How does a small protein grip a surface that mixes acidic side chains with exposed hydrophobic ones? This site on a DUF1896 family protein from Bacteroidales poses that problem: covering its nonpolar patches also takes water away from nearby polar groups, which then need new partners. All structures and binding effects described here are computed, and none has been measured.

The target sequence is: MVHSKYYKELKQYLEDYHPNLVKDEEFITTRSELAQETFIECSREGMNIEECQNEVNEVLYSGLHFSLYQLVEDIIEEMNLSFSDKDKFIMQMFLLIQPIAEKYKLDDNFERTSEYDKLYTEISQHINQYIKDYELQ

The starting design, a helical minibinder of 81 residues, is: DDSDEDLLAKLKQYAAEIEKLMKQLKKYKSKAFERFAKALMRAGQDLIDAENDPEGRKEKVKKASRIIKTMKFALKNAKSS

Modelled complex:
């Protein structure tokens, strides 16, 4: 089956922001089909192209706006350290900190809550301790 | 692999799940959830049609299952108002 542009856009977004979901073909296919249906519906309702695209984006990315992976990447980037393979280290830390993140509801509004700062601090402290324990540079 | 009897049982099960999910989605003020509710309505109509369509039944049941899984994901990540 030929993949739509929405399939390709969502898969690229997941590769960048939700790598734990990138191999879930059923999820990606279903969301992209819903996005295509949404565009058709919005067009039939008389919305212009920009309005239709906004509705499509609401459907396509619902529940995916906060990225724990991006948070881990941002924390590591601010440390300004040299790594032999930074992308590998980011992924390792993303996996390492999952028990910390499980305590939080990471919905689409999470970045606007006071709990965002708490999570940022906990992850940063945990990664710094990991680096110190293993003398990584 | 599914027998006709198994597929007809899934029709009833998935129709009930769709009705429940539609009620749950409507509790939230979300444009995405309004679109998801429309998709659930179409899946429900497909299940009604599949009751008398042996050739299309398996595909319609499989599509409804995919839609149900996606809506459960959305509800799990829903913001409480």
């Amino acid at each position: 089956m030929v993949h739509s542009k929405y399939y390709k856009e969502l898969k690229q977004y997941l590769e960048d922001y939700h790598p734990n979901l990138v191999k879930d073909e059923e999820f990606i296919t279903t969301r992209s089909e819903l996005a295509q249906e949404t565009f058709i519906e919005c067009s039939r309702e008389g919305m212009n192209i920009e309005e239709c695209q906004n509705e499509v984006n609401e459907v396509l990315y619902s529940g995916l706006h906060f990225s724990l992976y991006q948070l881990v990447e941002d924390i590591i980037e601010e440390m300004n350290l040299s790594f032999s393979d930074k992308d590998k280290f980011i992924m390792q830390m993303f996996l390492l900190i999952q028990p910390i993140a499980e305590k939080y509801k990471l919905d689409d509004n999470f970045e606007r809550t006071s709990e965002y700062d708490k999570l940022y601090t906990e992850i940063s402290q945990h990664i710094n301790q990991y680096i110190k324990d293993y003398e990584l540079q | 692999d599914d027998s006709d009897e198994d597929l007809l049982a899934k029709l009833k099960q998935y129709a009930a799940e769709i009705e429940k999910l539609m009620k749950q989605l409507k509790k939230y003020k979300s444009k995405a959830f309004e679109r998801f509710a429309k998709a659930l309505m179409r899946a429900g109509q497909d299940l009604i049609d599949a009751e008398n369509d042996p050739e299309g039944r398996k595909e319609k049941v499989k599509k409804a299952s995919r839609i149900i899984k996606t809506m459960k994901f959305a509800l799990k990540n829903a913001k409480s108002s």

The binder meets the target mainly through its second and third helices. Each variant makes one or two replacements in the best design so far, and only an improvement is carried forward.

What does F36M do in the binder's second helix, where Phe36 rests against target Leu34, Val59 and Ser62? Predicted affinity falls. Met36 keeps only the contact with Val59, although binder Asn77 gains a hydrogen bond to the backbone of target Gly63. A narrow, flexible chain probably covers this patch less fully than a ring.

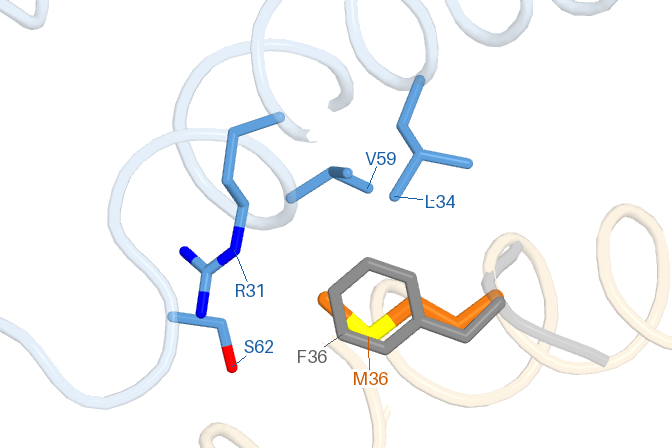
F36M is shown with the old side chain in gray, the new one in orange, and target Arg31, Leu34, Val59 and Ser62 in blue. Each close-up shows one of several predicted models, with close polar atoms joined by dashes; the description keeps to bonds found in a majority of the models.

In the third helix, binder Ile67 grazes target Thr30, and binder Phe73 lies against target Phe27 and Leu64. What follows from I67N with F73I? The modelled interaction gets far weaker. The binder cannot be placed reliably, so there are no new contacts to interpret. Losing the ring could cost packing, and a polar residue at 67 could unsettle the binder's fold.

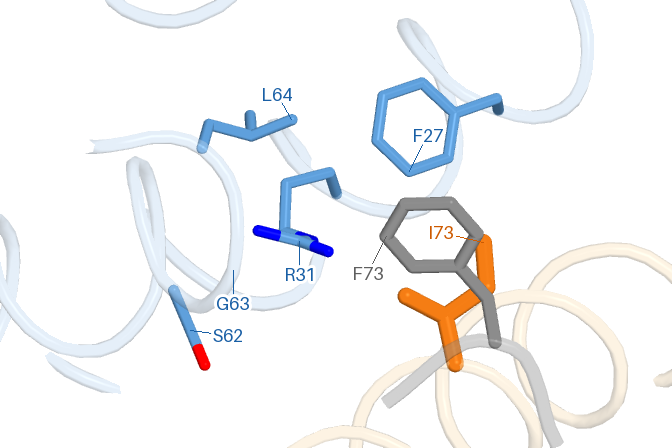
F73I is shown with target Phe27, Arg31, Ser62, Gly63 and Leu64.

Binder Ala74, also in the third helix, has no lasting contact with the target. How does A74I fare? It is predicted to stabilize the complex, and Ile74 is carried forward. The larger side chain reaches target Arg31, while binder Phe36 loses touch with target Leu34. Arginine has a hydrocarbon stem beneath its charged tip, which may give isoleucine a useful nonpolar surface.

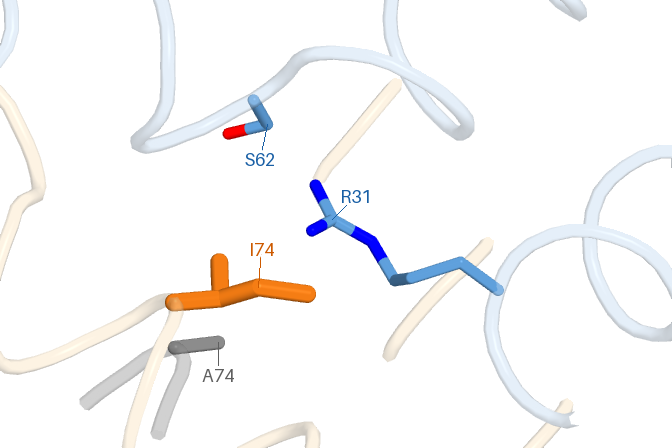
A74I is shown with target Arg31 and Ser62.

Binder Thr70 now touches target Thr30 and Arg31, and Lys79 in the binder's tail touches target Asp108 and Asn109. What happens with T70Q and K79I? Predicted affinity rises sharply, and both join Ile74 in the best design so far. Gln70 lies along target Phe27, Thr30 and Arg31, hydrogen bonding to the Phe27 backbone and to Arg31. Ile79 only brushes target Lys105 and Asp107, and binder Phe36 regains target Leu34. Glutamine's reach and amide look like the main cause, though this variant does not separate the replacements.

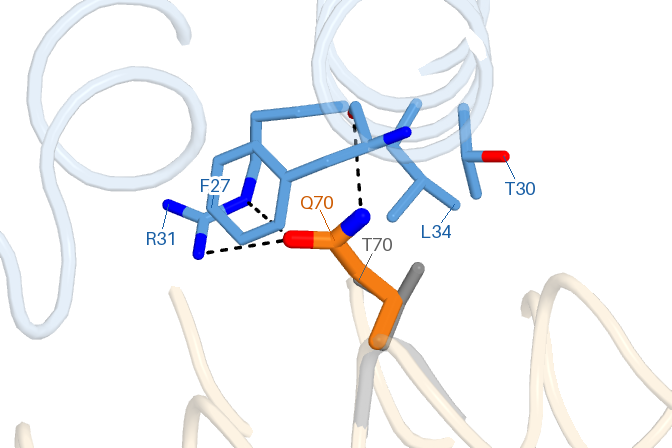
T70Q is shown with target Phe27, Thr30, Arg31 and Leu34.

What comes of K38E with F73L, given that binder Lys38 forms a salt bridge with target Glu45 and binder Phe73 now sits among target Leu21, Phe27, Gly63 and Leu64? The predicted effect is strongly negative. No dependable bound arrangement emerges. Glu38 would probably repel Glu45, and leucine may fill the ring's space poorly, but their shares of the loss are unknown.

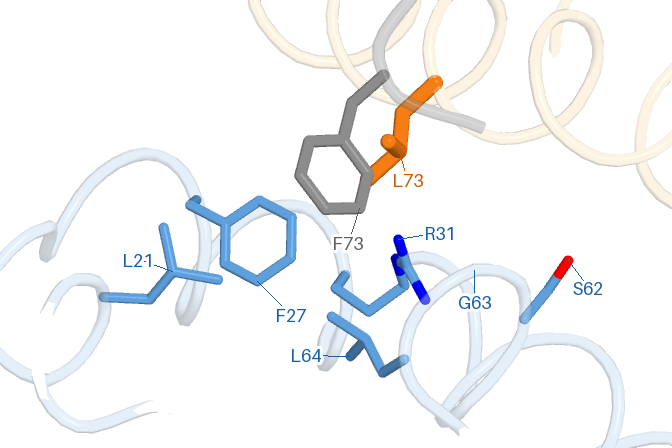
F73L is shown with target Leu21, Phe27, Arg31, Ser62, Gly63 and Leu64.

Ser81 ends the binder's chain and makes no consistent target contact. What does S81N do? Predicted affinity stays about the same, so serine remains. Asn81 merely skims target Lys105, and a mobile chain end probably gains little from so light a touch.

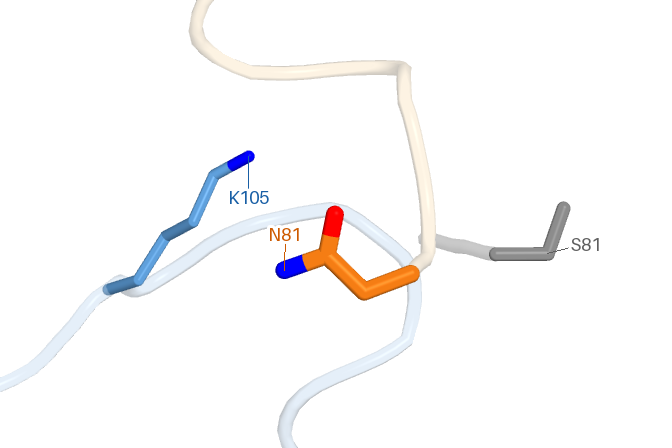
S81N is shown with target Lys105.

How does D6E fare in the binder's first helix, where Asp6 does not engage the target? The predicted effect is neutral, and the replacement is not kept. Glu6 also stays clear of the target, so preserving its charge presumably leaves the interface as it was.

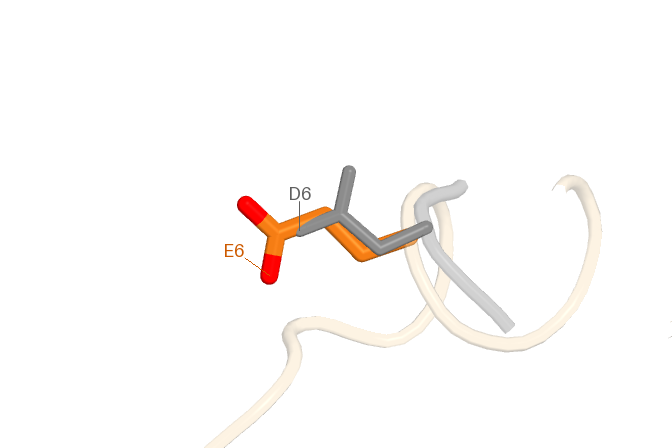
D6E is shown, with no target residue near enough to draw.

Binder Arg66 touches target Glu26, hydrogen bonds to Thr30 and pairs with Glu33, while binder Gln70 bonds to target Phe27 and Arg31. What results from R66Y with Q70M? The pair is predicted to destabilize the complex greatly. Tyr66 leans on target Glu26 and Thr30, and Met70 on target Thr30, Arg31 and Leu34, but neither makes a polar bond. Nearby, binder Lys69 switches from target Glu26 to Asp24, and target Leu34 meets binder Ala39 instead of Met71. Packing alone apparently cannot replace the lost hydrogen bonds and salt bridge.

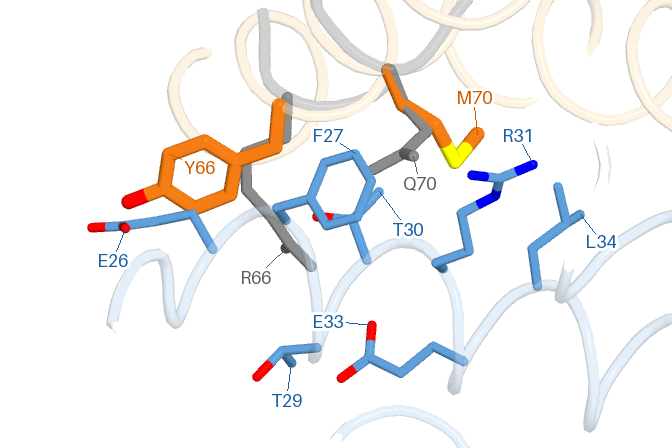
Q70M and R66Y are shown with target Glu26, Phe27, Thr29, Thr30, Arg31, Glu33 and Leu34.

Binder Gln70 and Ile74 both contact target Arg31, and Gln70 also reaches target Phe27 and Thr30. What is the effect of Q70D with I74A? The modelled interaction gets weaker. Asp70 forms a salt bridge with Arg31 but loses Phe27, and Ala74 only grazes target Ser62. The new charge pair seems not to make up for shortening both side chains.

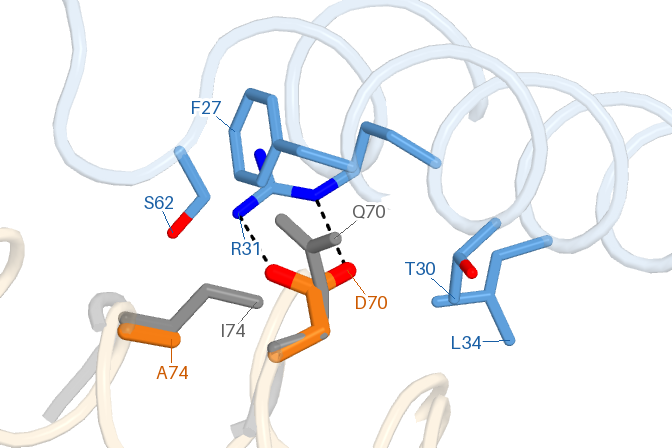
Q70D and I74A are shown with target Phe27, Thr30, Arg31, Leu34 and Ser62.

What if Q70D, altering the same partner of target Phe27, Thr30 and Arg31, comes with S80N, where binder Ser80 touches target Asn109? Predicted affinity falls. Asp70 holds only a salt bridge with Arg31, Asn80 lightly meets target Asp107, and binder Phe36 loses target Leu34. Aspartate is shorter than glutamine and cannot donate a hydrogen bond, which may explain why both Asp70 variants lose the Phe27 backbone, though neither tests it alone.

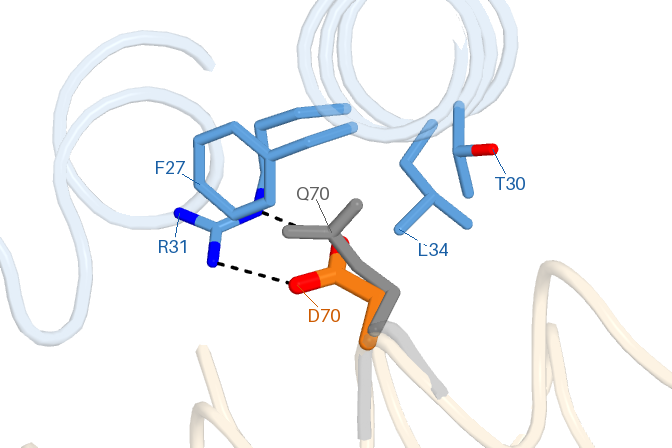
Q70D is shown with target Phe27, Thr30, Arg31 and Leu34.

Arg35, in the binder's second helix, lies across target Thr38 and Val59 and forms salt bridges with Glu41, Glu45 and Glu55. What does R35M do? The modelled interaction is about as strong as before, and arginine stays. Met35 settles against target Glu37, Thr38 and Glu41. Binder Lys31 takes over target Glu45 from binder Lys38, while binder Arg42 loses target Glu41 and binder Glu34 comes near the like-charged Glu45. New packing and rearranged charges may offset the losses, especially as exposed salt bridges compete with water.

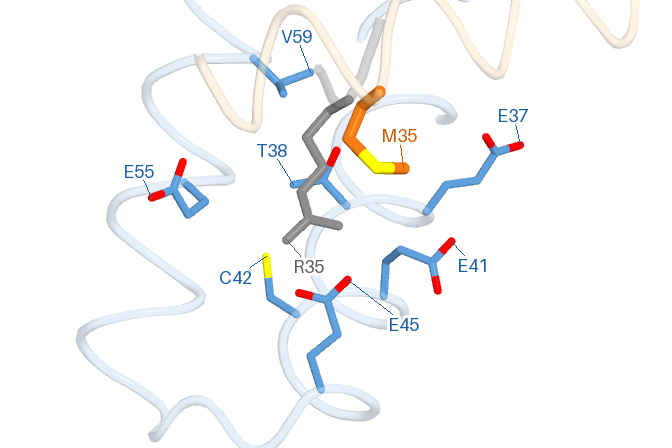
R35M is shown with target Glu37, Thr38, Glu41, Cys42, Glu45, Glu55 and Val59.

What happens with M71A, where Met71 of the binder's third helix touches target Leu34? The predicted effect is negative. Ala71 does not reach the target, binder Ile74 loses target Arg31, and binder Asn77 loses target Gly63 and its backbone bond to Asp108. New contacts by binder Phe36, Arg66 and Gln70 do not compensate. Methionine probably both covers Leu34 and helps seat the helix.

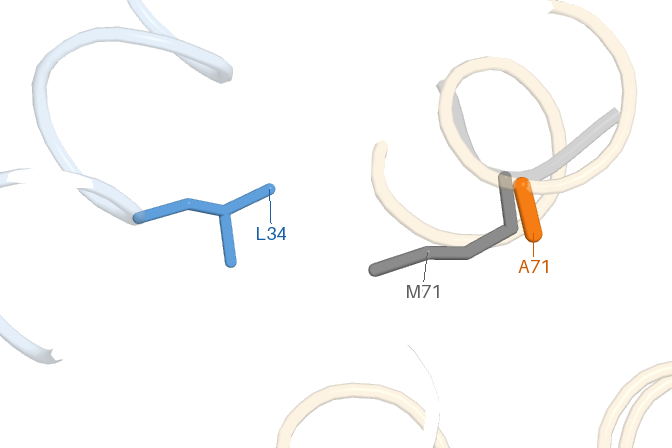
M71A is shown with target Leu34.

Binder Ile74 rests on target Arg31. How does I74A fare by itself? It is predicted to destabilize the complex. Ala74 has no lasting target contact, and binder Asn77 loses its backbone bond to target Asp108, although the backbone of binder Ala78 gains one to target Lys105. This mirrors A74I and suggests that nonpolar bulk beside Arg31 still matters with Gln70 present.

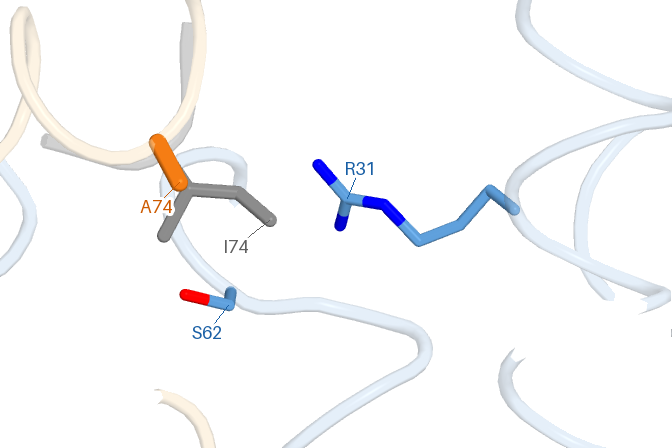
I74A is shown with target Arg31 and Ser62.

What follows from R35K with S80Y, when binder Arg35 pairs with target Glu41, Glu45 and Glu55 and binder Ser80 touches target Asn109? Predicted affinity drops. Lys35 keeps arginine's contacts except Glu45, binder Lys38 also leaves Glu45 for Glu41, and Tyr80 finds no steady partner. Since methionine is tolerated at 35, arginine itself seems dispensable. The cost may lie in leaving Glu45 unpaired, which R35M avoids, or in the change at 80.

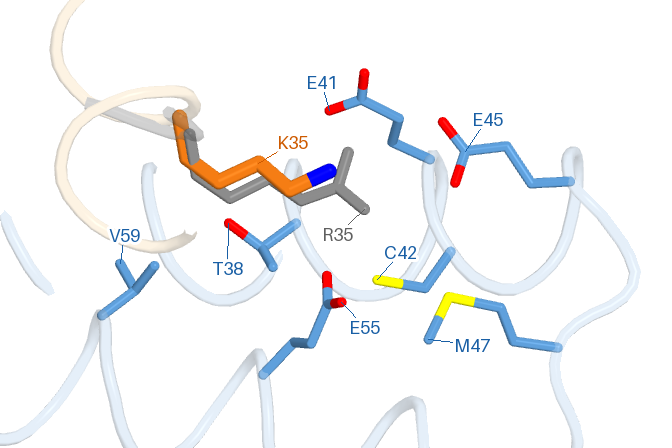
R35K is shown with target Thr38, Glu41, Cys42, Glu45, Met47, Glu55 and Val59.

Ala15 in the binder's first helix makes no regular target contact, whereas binder Gln70 hydrogen bonds to target Arg31 and the Phe27 backbone. What do A15E and Q70H do together? The modelled interaction weakens. Glu15 stays off the target. His70 preserves glutamine's packing and the bond to Arg31 but lacks the backbone bond, and binder Phe73 loses target Leu21. A rigid ring may be unable to satisfy both polar partners, though an indirect effect of Glu15 remains possible.

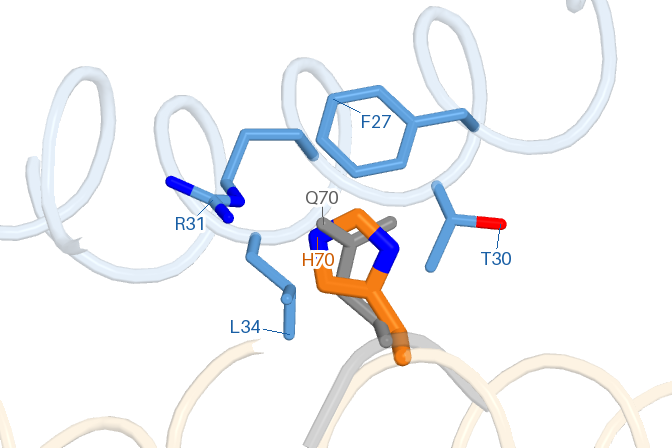
Q70H is shown with target Phe27, Thr30, Arg31 and Leu34.

How does A15R with I74A fare, given that binder Ala15 lies outside the interface and binder Ile74 touches target Arg31? Predicted affinity falls. Neither new side chain holds a target contact, and the surrounding shifts match those of I74A alone. The missing isoleucine is therefore the likely cause.

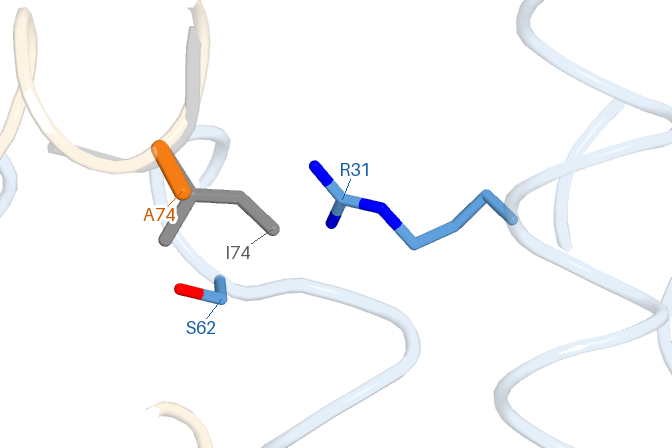
I74A is shown beside target Arg31 and Ser62.

Binder Phe73 nestles among target Leu21, Phe27, Gly63 and Leu64, and binder Ser80 meets target Asn109. What results from F73R with S80Q? The modelled interaction becomes much weaker. Arg73 pairs with target Asp24 but retains only Phe27 from the ring's surroundings. Gln80 makes no stable contact, and binder Asn77 loses target Gly63 and Asp108. A charged group probably suits this hydrophobic patch poorly, even with an acid within reach.

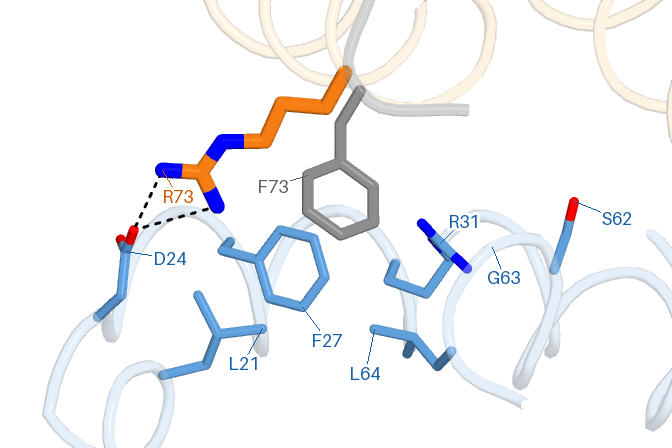
F73R is shown with target Leu21, Asp24, Phe27, Arg31, Ser62, Gly63 and Leu64.

What does Q70A do, where binder Gln70 spans target Phe27, Thr30 and Arg31? Predicted affinity falls steeply. Ala70 makes no hydrogen bonds to the target and only brushes its Thr30 and Leu34. Binder Phe36 also loses Leu34, and binder Phe73 loses target Leu21. This lone replacement ties the loss to position 70, where glutamine appears to supply its own bonds and help seat both rings.

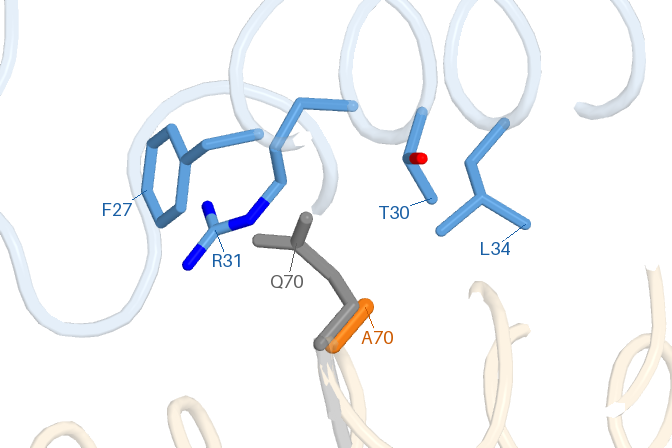
Q70A is shown with target Phe27, Thr30, Arg31 and Leu34.

The best design overall carries A74I, T70Q and K79I. Its predicted affinity is far above that of the start, and its interface is modelled with confidence.

Its sequence is: DDSDEDLLAKLKQYAAEIEKLMKQLKKYKSKAFERFAKALMRAGQDLIDAENDPEGRKEKVKKASRIIKQMKFILKNAISS

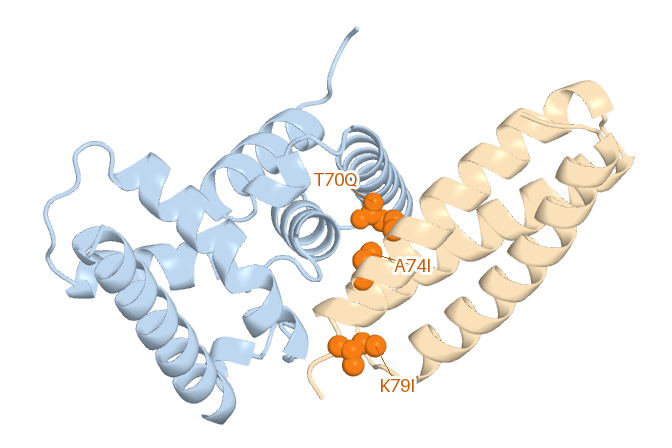
The final complex is shown with the target in pale blue, the binder in pale orange, and the side chains that differ from the start as orange spheres.

The predictions favor a binder whose third helix combines close packing with well-placed hydrogen bonds around target Phe27, Arg31 and Leu34. Binder position 70 does best with glutamine, the only residue tried that bonds to both the Phe27 backbone and Arg31. Beside it, positions 71 and 74 favor sizeable nonpolar side chains, methionine and isoleucine, over alanine. Phenylalanine is preferred to methionine at 36 and appears important at 73, where every variant lacking it fares far worse, although each also carries another replacement.

Around this center, the favored design meets the target's glutamates with basic residues, including binder Lys38 and Arg66, whose individual worth is not isolated. Position 35 tolerates methionine, and conservative changes at 6 and 81 make little predicted difference. The predictions argue against shrinking the central side chains, trading Gln70 or Phe73 for a salt bridge and, more tentatively, leaving target Glu45 unpaired or facing it with another acid.